Designing a minibinder for the SET domain of human PRDM7

The target is the SET domain of the human histone-lysine N-methyltransferase PRDM7: PGLRIGPSGIPQAGLGVWNEASDLPLGLHFGPYEGRITEDEEAANSGYSWLITKGRNCYEYVDGKDKSSANWMRYVNCARDDEEQNLVAFQYHRQIFYRTCRVIRPGCELLVWSG

The starting binder is a helical protein of 89 residues: NLKRKIKYQVTQAIALAKQLNPEIAEILKQIKAELKKYDYKYTKKLQNLFDKLYKVLDKFEKEYPDDDDVEELSTAIDILYIFVKLYNQ

The predicted pose of the binder on its target:
């Protein structure tokens, strides 16, 4: 509601996701992040993947590189520093969600930190 | 950059642990110090710290098997451990 995909404010980052309608409150969740589930380590380098742990020694990736398997969250760009970050990625029930870590005002790009 | 991911992840794990289990938080602080001291190289002491951490964590999880906060902490620790191993392979 009120989110829009358009050119990113980050140079050479292509498209991004913008909040345009109203304040997004602290602690709001988005998700799950959709993509192809794979154990292939090359997925780590796709730029659209998140590591999902299944335990201390077992993990996989959700990879949103293929648009047909992904949702809008694939377009949320990584923050370049803590100052501009307004989303945190986290794992819940073997899926990846984003949670706002500050109020996001209209006109601001959604920027997630992958850690 | 896995080193940056490890720095972030250990800090987040400590923040979570402080609210839930001070013993786990203390072990994580020792892990952070060991990582920094040896430039994120996997030392024997680091191995021993993770072994200790997981013993305490396993007990804590059994005490609170359906607690969402405990699950978040456990997941954060697993991710930290995986990143440290990946950096050092």
């Amino acid at each position: 509601p009120g989110l829009r995909i358009g050119p990113s404010g980050i140079p050479q980052a292509g498209l991004g996701v913008w909040n345009e309608a109203s304040d997004l409150p602290l602690g709001l969740h988005f998700g799950p992040y959709e993509g192809r589930i794979t154990e292939d380590e090359e997925a780590a380098n796709s730029g659209y993947s998140w590591l999902i742990t299944k335990g201390r020694n077992c993990y996989e990736y959700v990879d949103g590189k293929d648009k047909s398997s992904a949702n809008w969250m694939r377009y949320v760009n990584c923050a370049r520093d803590d100052e501009e970050q307004n989303l945190v990625a986290f794992q819940y029930h073997r899926q990846i969600f984003y949670r706002t870590c500050r109020v996001i005002r209209p006109g601001c790009e959604l920027l997630v930190w992958s850690g | 950059n896995l080193k940056r991911k490890i720095k972030y992840q250990v800090t987040q794990a400590i923040a979570l642990a402080k609210q839930l289990n001070p013993e786990i938080a203390e072990i994580l602080k020792q892990i952070k110090a060991e990582l920094k001291k040896y430039d994120y190289k996997y030392t024997k002491k680091l191995q021993n710290l993770f072994d200790k951490l997981y013993k305490v964590l396993d007990k804590f999880e059994k005490e609170y098997p359906d607690d969402d906060d405990v699950e978040e902490l456990s997941t954060a620790i697993d991710i930290l451990y995986i990143f440290v191993k990946l950096y050092n392979q």

The binder's helix 4 lies across the target's strand residues Leu51, Thr53, Tyr59, Gln91, Tyr92 and Arg99, and its loop from Gly55 to Asn57. Helix 3 also meets target Arg56, while helix 1 reaches target Trp113 and Gly115.

All structures and outcomes here are computed predictions, not laboratory measurements. Each mutant is compared with the parent, the best design so far, and its swaps are dropped unless it becomes the new parent. Residues are the binder's unless assigned to the target.

1. Problem: What does Asp78→Asn do in helix 4? Solution: Predicted affinity hardly changes. The amide rests against target Thr53, Gly55 and Arg56 just as the acid does, suggesting that a negative charge is unnecessary here despite the nearby arginine.

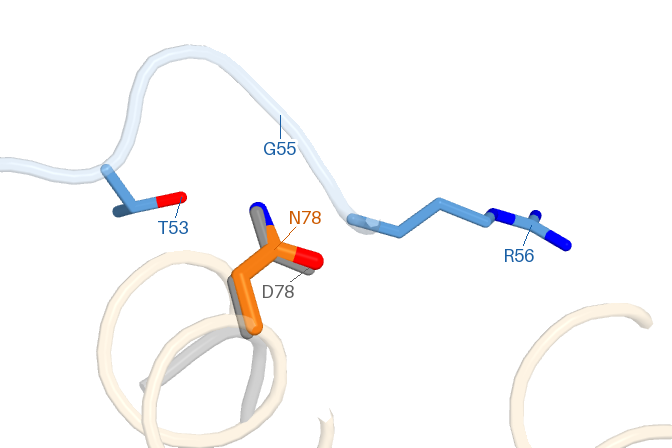
Asp78→Asn, with the old side chain gray, the new one orange, and target Thr53, Gly55 and Arg56 blue. Here and below, any dashes link polar atoms that lie close in one sampled model; the text counts only contacts that most of the models share.

2. Problem: How does Lys5→Asn/Tyr54→Asp/Ile82→Met fare, across helices 1, 3 and 4? Solution: It ranks worse. In the parent, Lys5 meets target Gly115, Tyr54 meets target Arg56, and Ile82 sits among target Leu51, Arg56 and Tyr59. Losing an aromatic ring and a branched side chain may loosen that packing, but the mutant cannot be placed reliably, so the cause stays open.

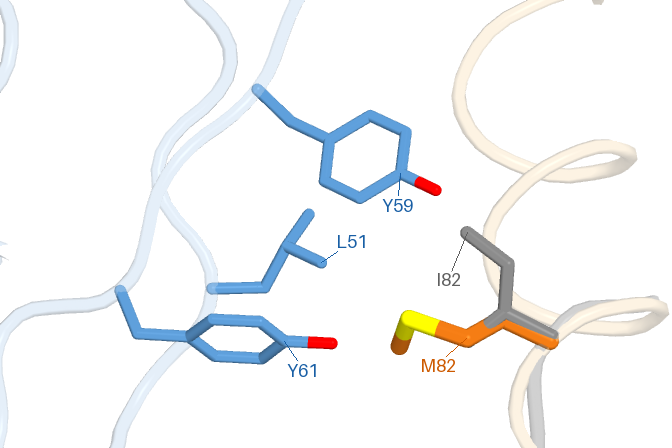
Ile82→Met near target Leu51, Tyr59 and Tyr61, with the old binder laid onto the new pose.

3. Problem: What follows from Lys5→Leu/Glu71→Thr/Glu72→Gln, which removes charges from helices 1 and 4? Solution: Predicted affinity falls. The parent's Lys5 touches target Gly115, Glu71 grazes target His93, and Glu72 forms a salt bridge with target Arg99. Glutamine cannot keep that charge pairing, a plausible cost, though the mutant has no dependable pose to confirm it.

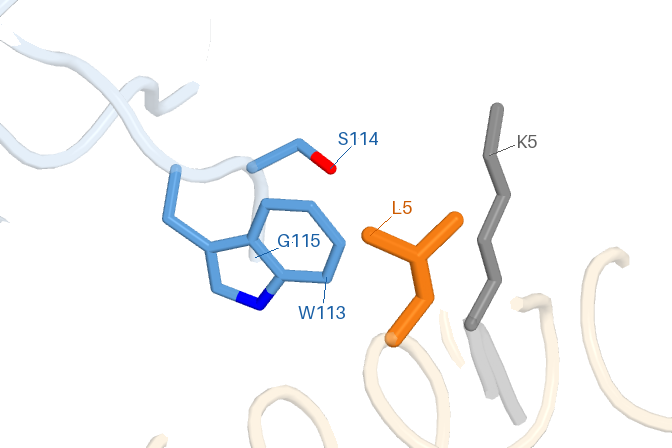
Lys5→Leu with target Trp113, Ser114 and Gly115.

4. Problem: How does helix 4 take Glu71→Leu/Glu72→Asp/Tyr81→Pro? Solution: The mutant ranks about level, in a shifted pose. Leu71 still only grazes target His93, the shorter Asp72 leaves target Arg99 for Tyr92, and Pro81 gives up the tyrosine's contact with target Arg56. Proline usually strains a helix, but new hydrogen bonds from Asp68 to target His93 and from Asp78 to the target's Gly55 backbone may compensate.

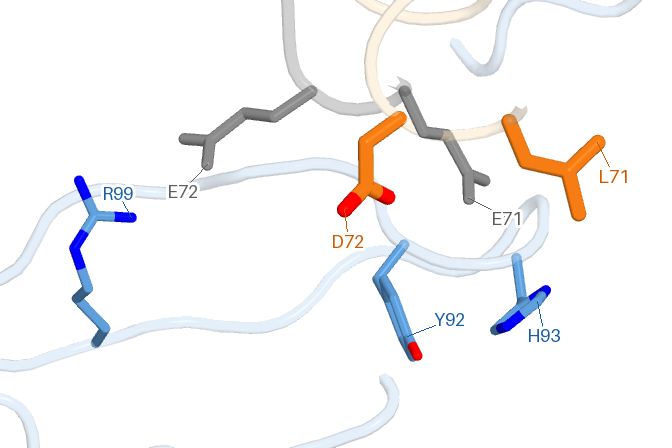
Glu72→Asp and Glu71→Leu beside target Tyr92, His93 and Arg99.

5. Problem: What about Thr75→Asn/Ala76→Arg/Leu86→Lys, also in helix 4? Solution: Predicted affinity rises sharply, and this mutant becomes the parent. Asn75 keeps threonine's contact with target Gln91, adds a hydrogen bond to its backbone and reaches target Thr53. Where alanine has no lasting contact, the long Arg76 hydrogen-bonds to the backbone of target Ala89, despite the like charge of target Arg99 nearby. Leu86 only skims target Tyr59, whereas Lys86 forms a salt bridge with target Glu41. These polar links probably explain the gain, but this mutant cannot apportion it.

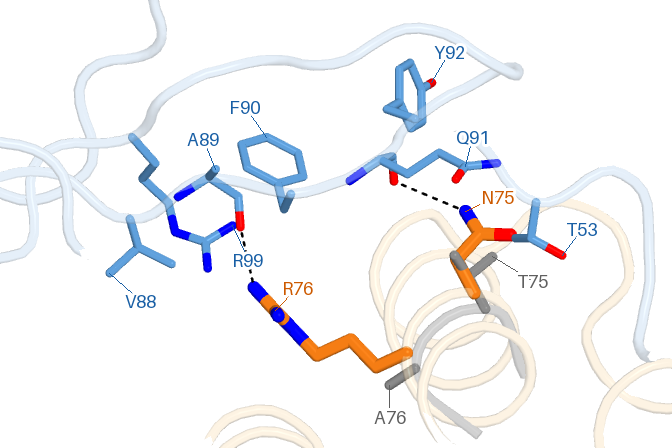
Thr75→Asn and Ala76→Arg among target Thr53, Ala89, Gln91 and Arg99.

6. Problem: Does a larger ring in helix 4, Tyr81→Trp, matter? Solution: The ranking barely moves. Tyrosine leans on target Arg56, while tryptophan only brushes target Arg56 and Asn57, so close packing here appears dispensable.

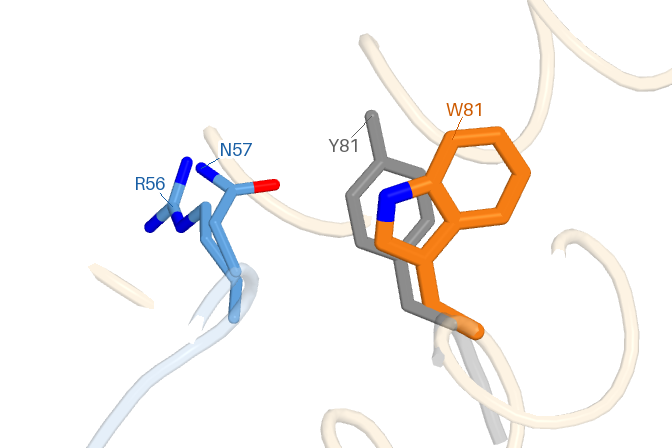
Tyr81→Trp beside target Arg56 and Asn57.

7. Problem: What comes of Tyr8→Phe/Asp68→Glu/Asp78→Asn in helices 1 and 4? Solution: Predicted affinity holds steady. Phe8 stays on target Trp113 and Gly115 and adds target Ser114. Glu68 still touches target Tyr92 but loses the hydrogen bond, and Asn78 keeps aspartate's contacts. The swaps may be individually minor or may offset one another.

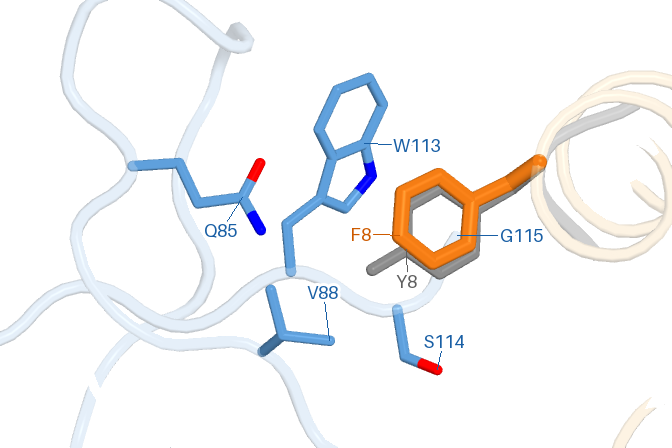
Tyr8→Phe with target Gln85, Val88, Trp113, Ser114 and Gly115.

8. Problem: Where does Asn75→Asp/Arg76→Ala/Asp78→Asn, in the middle of helix 4, rank? Solution: It ranks worse than the parent. Asp75 remains against target Thr53 and Gln91 but loses the backbone hydrogen bond, for which its side chain has no donor. Ala76 cannot reach target Ala89. Losing these backbone links is the likely cost, since Asp78→Asn alone is neutral in mutant 1.

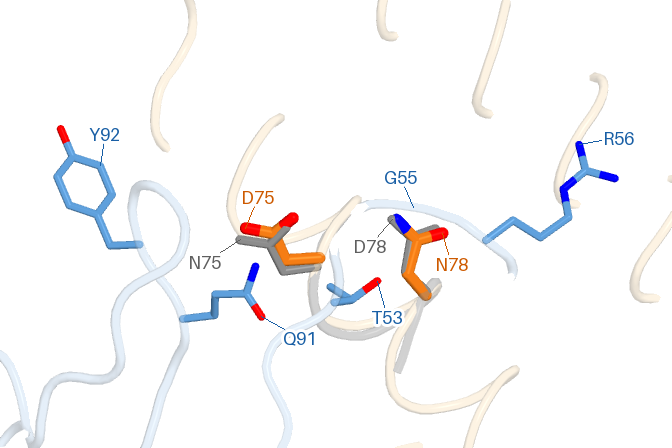
Asp78→Asn and Asn75→Asp near target Thr53, Gly55, Arg56, Gln91 and Tyr92.

9. Problem: What is the effect of Asp78→Asn/Leu80→Phe/Phe83→Leu in helix 4? Solution: Little change in affinity is expected. Asn78 keeps the same neighbours, and position 80 has no stable target contact with either side chain. Leu83 only grazes target Leu51, where phenylalanine sits closely, which suggests that the ring is not essential.

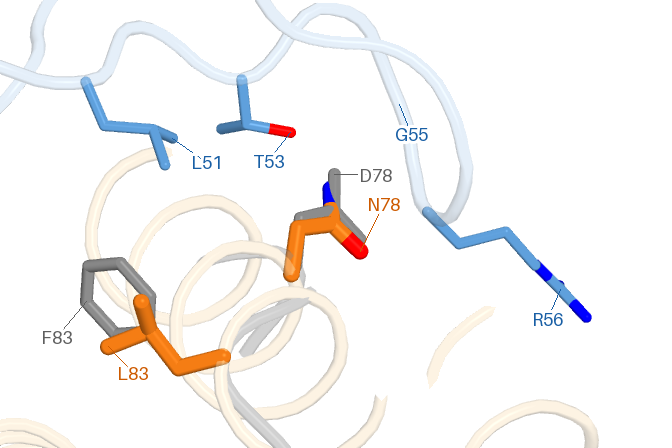
Asp78→Asn and Phe83→Leu with target Leu51, Thr53, Gly55 and Arg56.

10. Problem: How does Asp39→Gly/Arg76→Ala/Lys86→Leu fare, in a loop and helix 4? Solution: The combination is expected to hurt. Position 39 engages the target in neither form. Ala76 loses the bond to the target's Ala89 backbone, and Leu86 trades the salt bridge with target Glu41 for packing against target Tyr59. That nonpolar contact seems not to repay the lost polar ones.

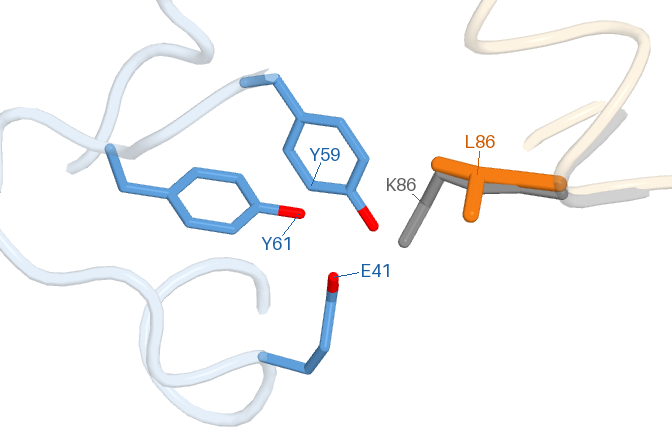
Lys86→Leu beside target Glu41, Tyr59 and Tyr61.

11. Problem: What happens with Tyr8→Met/Arg76→Thr/Ile82→Ser in helices 1 and 4? Solution: Predicted affinity falls steeply, and no trustworthy pose emerges. In the parent, Tyr8 lies on target Trp113 and Gly115, Arg76 bonds to target Ala89, and Ile82 nestles among target Leu51, Arg56 and Tyr59. A small polar serine should suit that largely hydrophobic patch poorly, but the lost ring and arginine could matter as much.

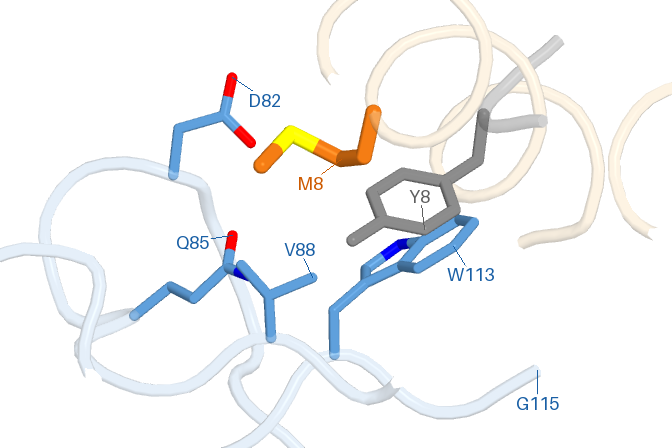
Tyr8→Met near target Asp82, Gln85, Val88, Trp113 and Gly115.

12. Problem: What does the loop swap Asp39→Gly do alone? Solution: It ranks with the parent. Neither residue holds a contact with the target, so the decline of mutant 10 most likely comes from position 76, position 86 or both.

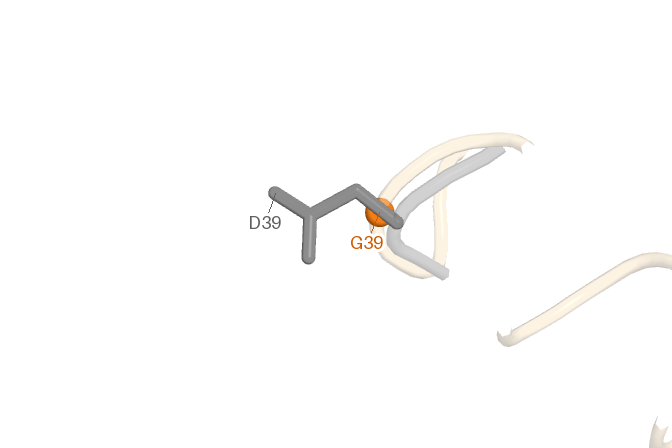
Asp39→Gly, with no target residue close enough to draw.

13. Problem: How does Arg76→Ala/Phe83→Leu/Lys86→Leu in helix 4 compare? Solution: Predicted affinity falls. The links from Arg76 to target Ala89 and from Lys86 to target Glu41 disappear, and Leu83 draws back from target Leu51. New contacts from helix 1 do not make up the difference. Since mutant 9 tolerates Leu83, suspicion again falls on positions 76 and 86.

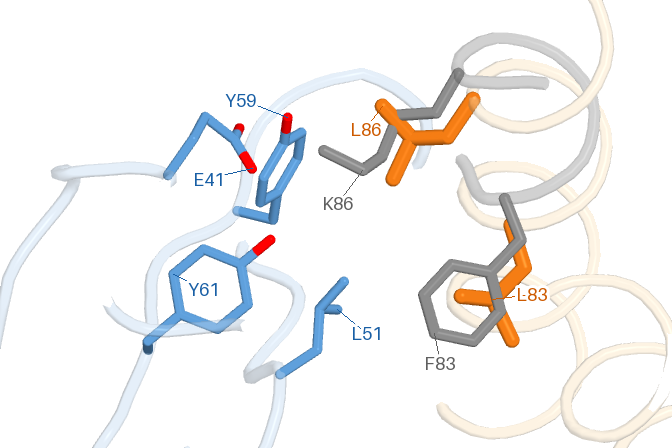
Lys86→Leu and Phe83→Leu with target Glu41, Leu51, Tyr59 and Tyr61.

14. Problem: What does Glu72→His/Asp78→Thr/Phe83→Tyr bring to helix 4? Solution: The mutant ranks far worse. His72 meets target Phe90 and Tyr92 but lacks the salt bridge to target Arg99. Thr78 keeps target Thr53 while losing target Gly55 and Arg56. Tyr83 gains a hydrogen bond to the target's Gly115 backbone, yet Arg76 loses its bond to target Ala89. Glu72 may help Arg76 sit near target Arg99 by offsetting their charges, which could explain why mutant 4, lacking Arg76, tolerates losing the bridge.

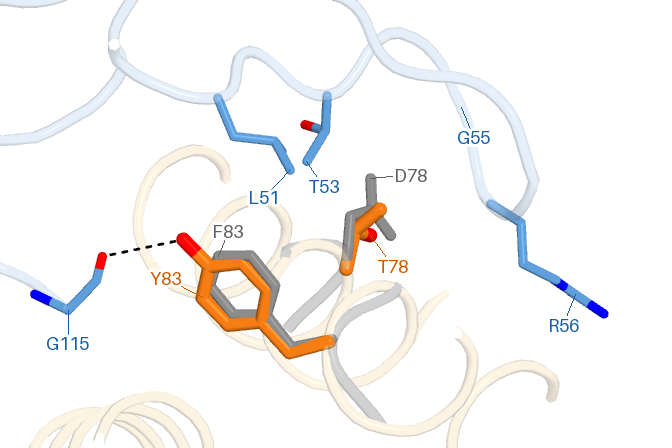
Asp78→Thr and Phe83→Tyr near target Leu51, Thr53, Gly55, Arg56 and Gly115.

15. Problem: What if Asn75→Thr restores the starting residue in helix 4? Solution: Predicted affinity is essentially unchanged. Threonine keeps the packing against target Thr53 and Gln91 without the backbone hydrogen bond. That bond therefore seems optional, pointing to Arg76, Lys86 or both as the source of mutant 5's gain.

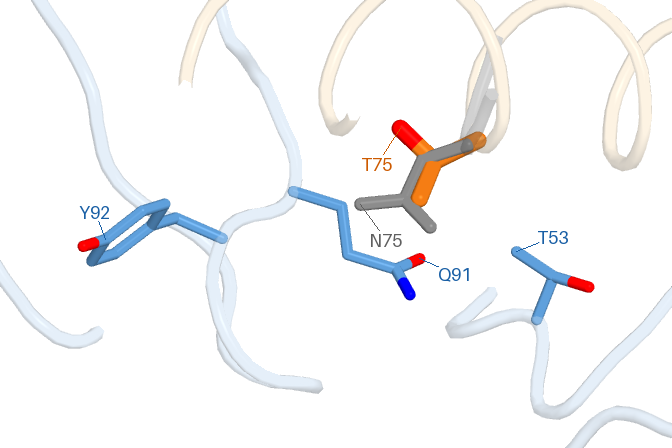
Asn75→Thr beside target Thr53, Gln91 and Tyr92.

16. Problem: How does Asp78→Asn alone fare in the current parent? Solution: It ranks slightly better and becomes the parent. Both side chains lie against target Thr53, Gly55 and Arg56, so the contacts do not explain the edge. Given mutant 1, the effect looks marginal or dependent on context.

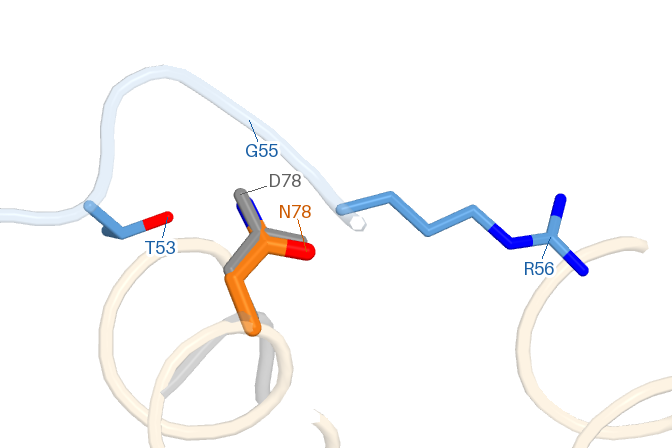
Asp78→Asn with target Thr53, Gly55 and Arg56.

17. Problem: What follows from Tyr38→Lys/Gln47→Glu/Ile79→Thr in helices 2, 3 and 4? Solution: The ranking stays about the same. Positions 38 and 47 have no lasting target contacts before or after. Ile79 rests on target Thr53, whereas the smaller threonine only skims target Leu51 and Thr53. Arg76 loses its bond to target Ala89, perhaps balanced by new hydrogen bonding between Gln9 and target Ser114.

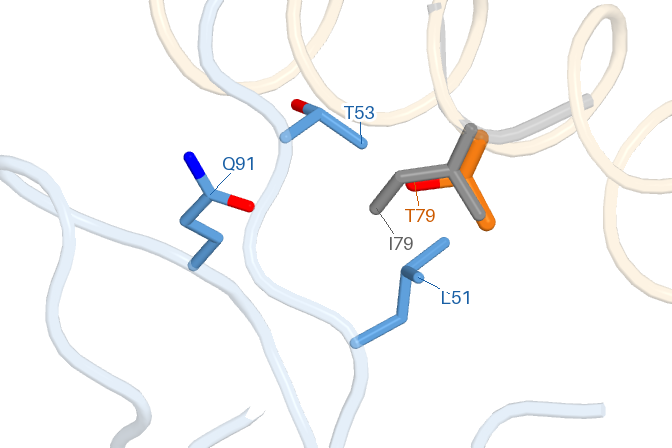
Ile79→Thr near target Leu51, Thr53 and Gln91.

18. Problem: And Gln12→Leu/Lys32→Arg/Ile79→Thr, in helices 1, 2 and 4? Solution: Predicted affinity rises slightly, making this the new parent. Leu12 drops glutamine's faint contact with target Val88, and position 32 stays out of the interface. Thr79 lies against target Leu51 instead of Thr53. Elsewhere, Asn75 adds hydrogen bonding to target Gln91, and Lys86 settles against target Tyr59. These adjustments may account for the gain, but no single swap can claim it.

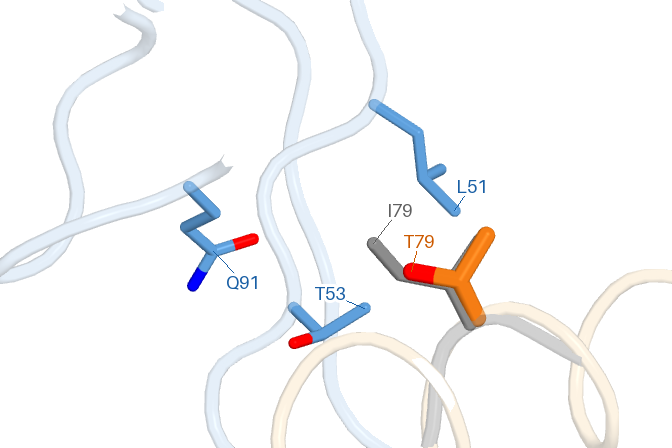
Ile79→Thr beside target Leu51, Thr53 and Gln91.

Mutant 18 is the best design overall, with a confidently predicted interface, and it ranks far better than the start. It carries Gln12→Leu/Lys32→Arg/Thr75→Asn/Ala76→Arg/Asp78→Asn/Ile79→Thr/Leu86→Lys.

Its sequence is: NLKRKIKYQVTLAIALAKQLNPEIAEILKQIRAELKKYDYKYTKKLQNLFDKLYKVLDKFEKEYPDDDDVEELSNRINTLYIFVKKYNQ

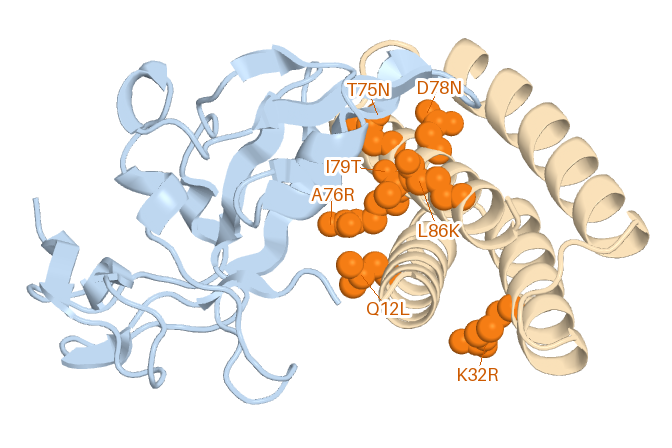
The final complex, with the target pale blue, the binder pale orange and side chains that differ from the start as orange spheres.

The predictions favor a binder whose helix 4 carries the interface, with polar anchors on either side of a hydrophobic contact. The clearest preference is for long, basic side chains at 76 and 86: arginine reaching the backbone of target Ala89, and lysine pairing with target Glu41 while hydrogen-bonding to target Tyr59 and Tyr61. Their separate shares are unresolved. Between them, Ile82 covers target Leu51 and Tyr59. Keeping this branched hydrophobic residue, an acid at 72 near target Arg99 and an aromatic ring at 8 against target Trp113 also looks favorable, though that evidence comes from combined swaps.

Compact polar residues suit the stretch around target Thr53 and Gln91: asparagine or threonine at 75, and asparagine narrowly over aspartate at 78. Position 79 accepts isoleucine or threonine, and positions 39 and 81 appear tolerant. The changes to avoid, on these predictions, are removing both basic anchors and making combinations that shorten Arg76, replace Ile82 or take away the acid at 72.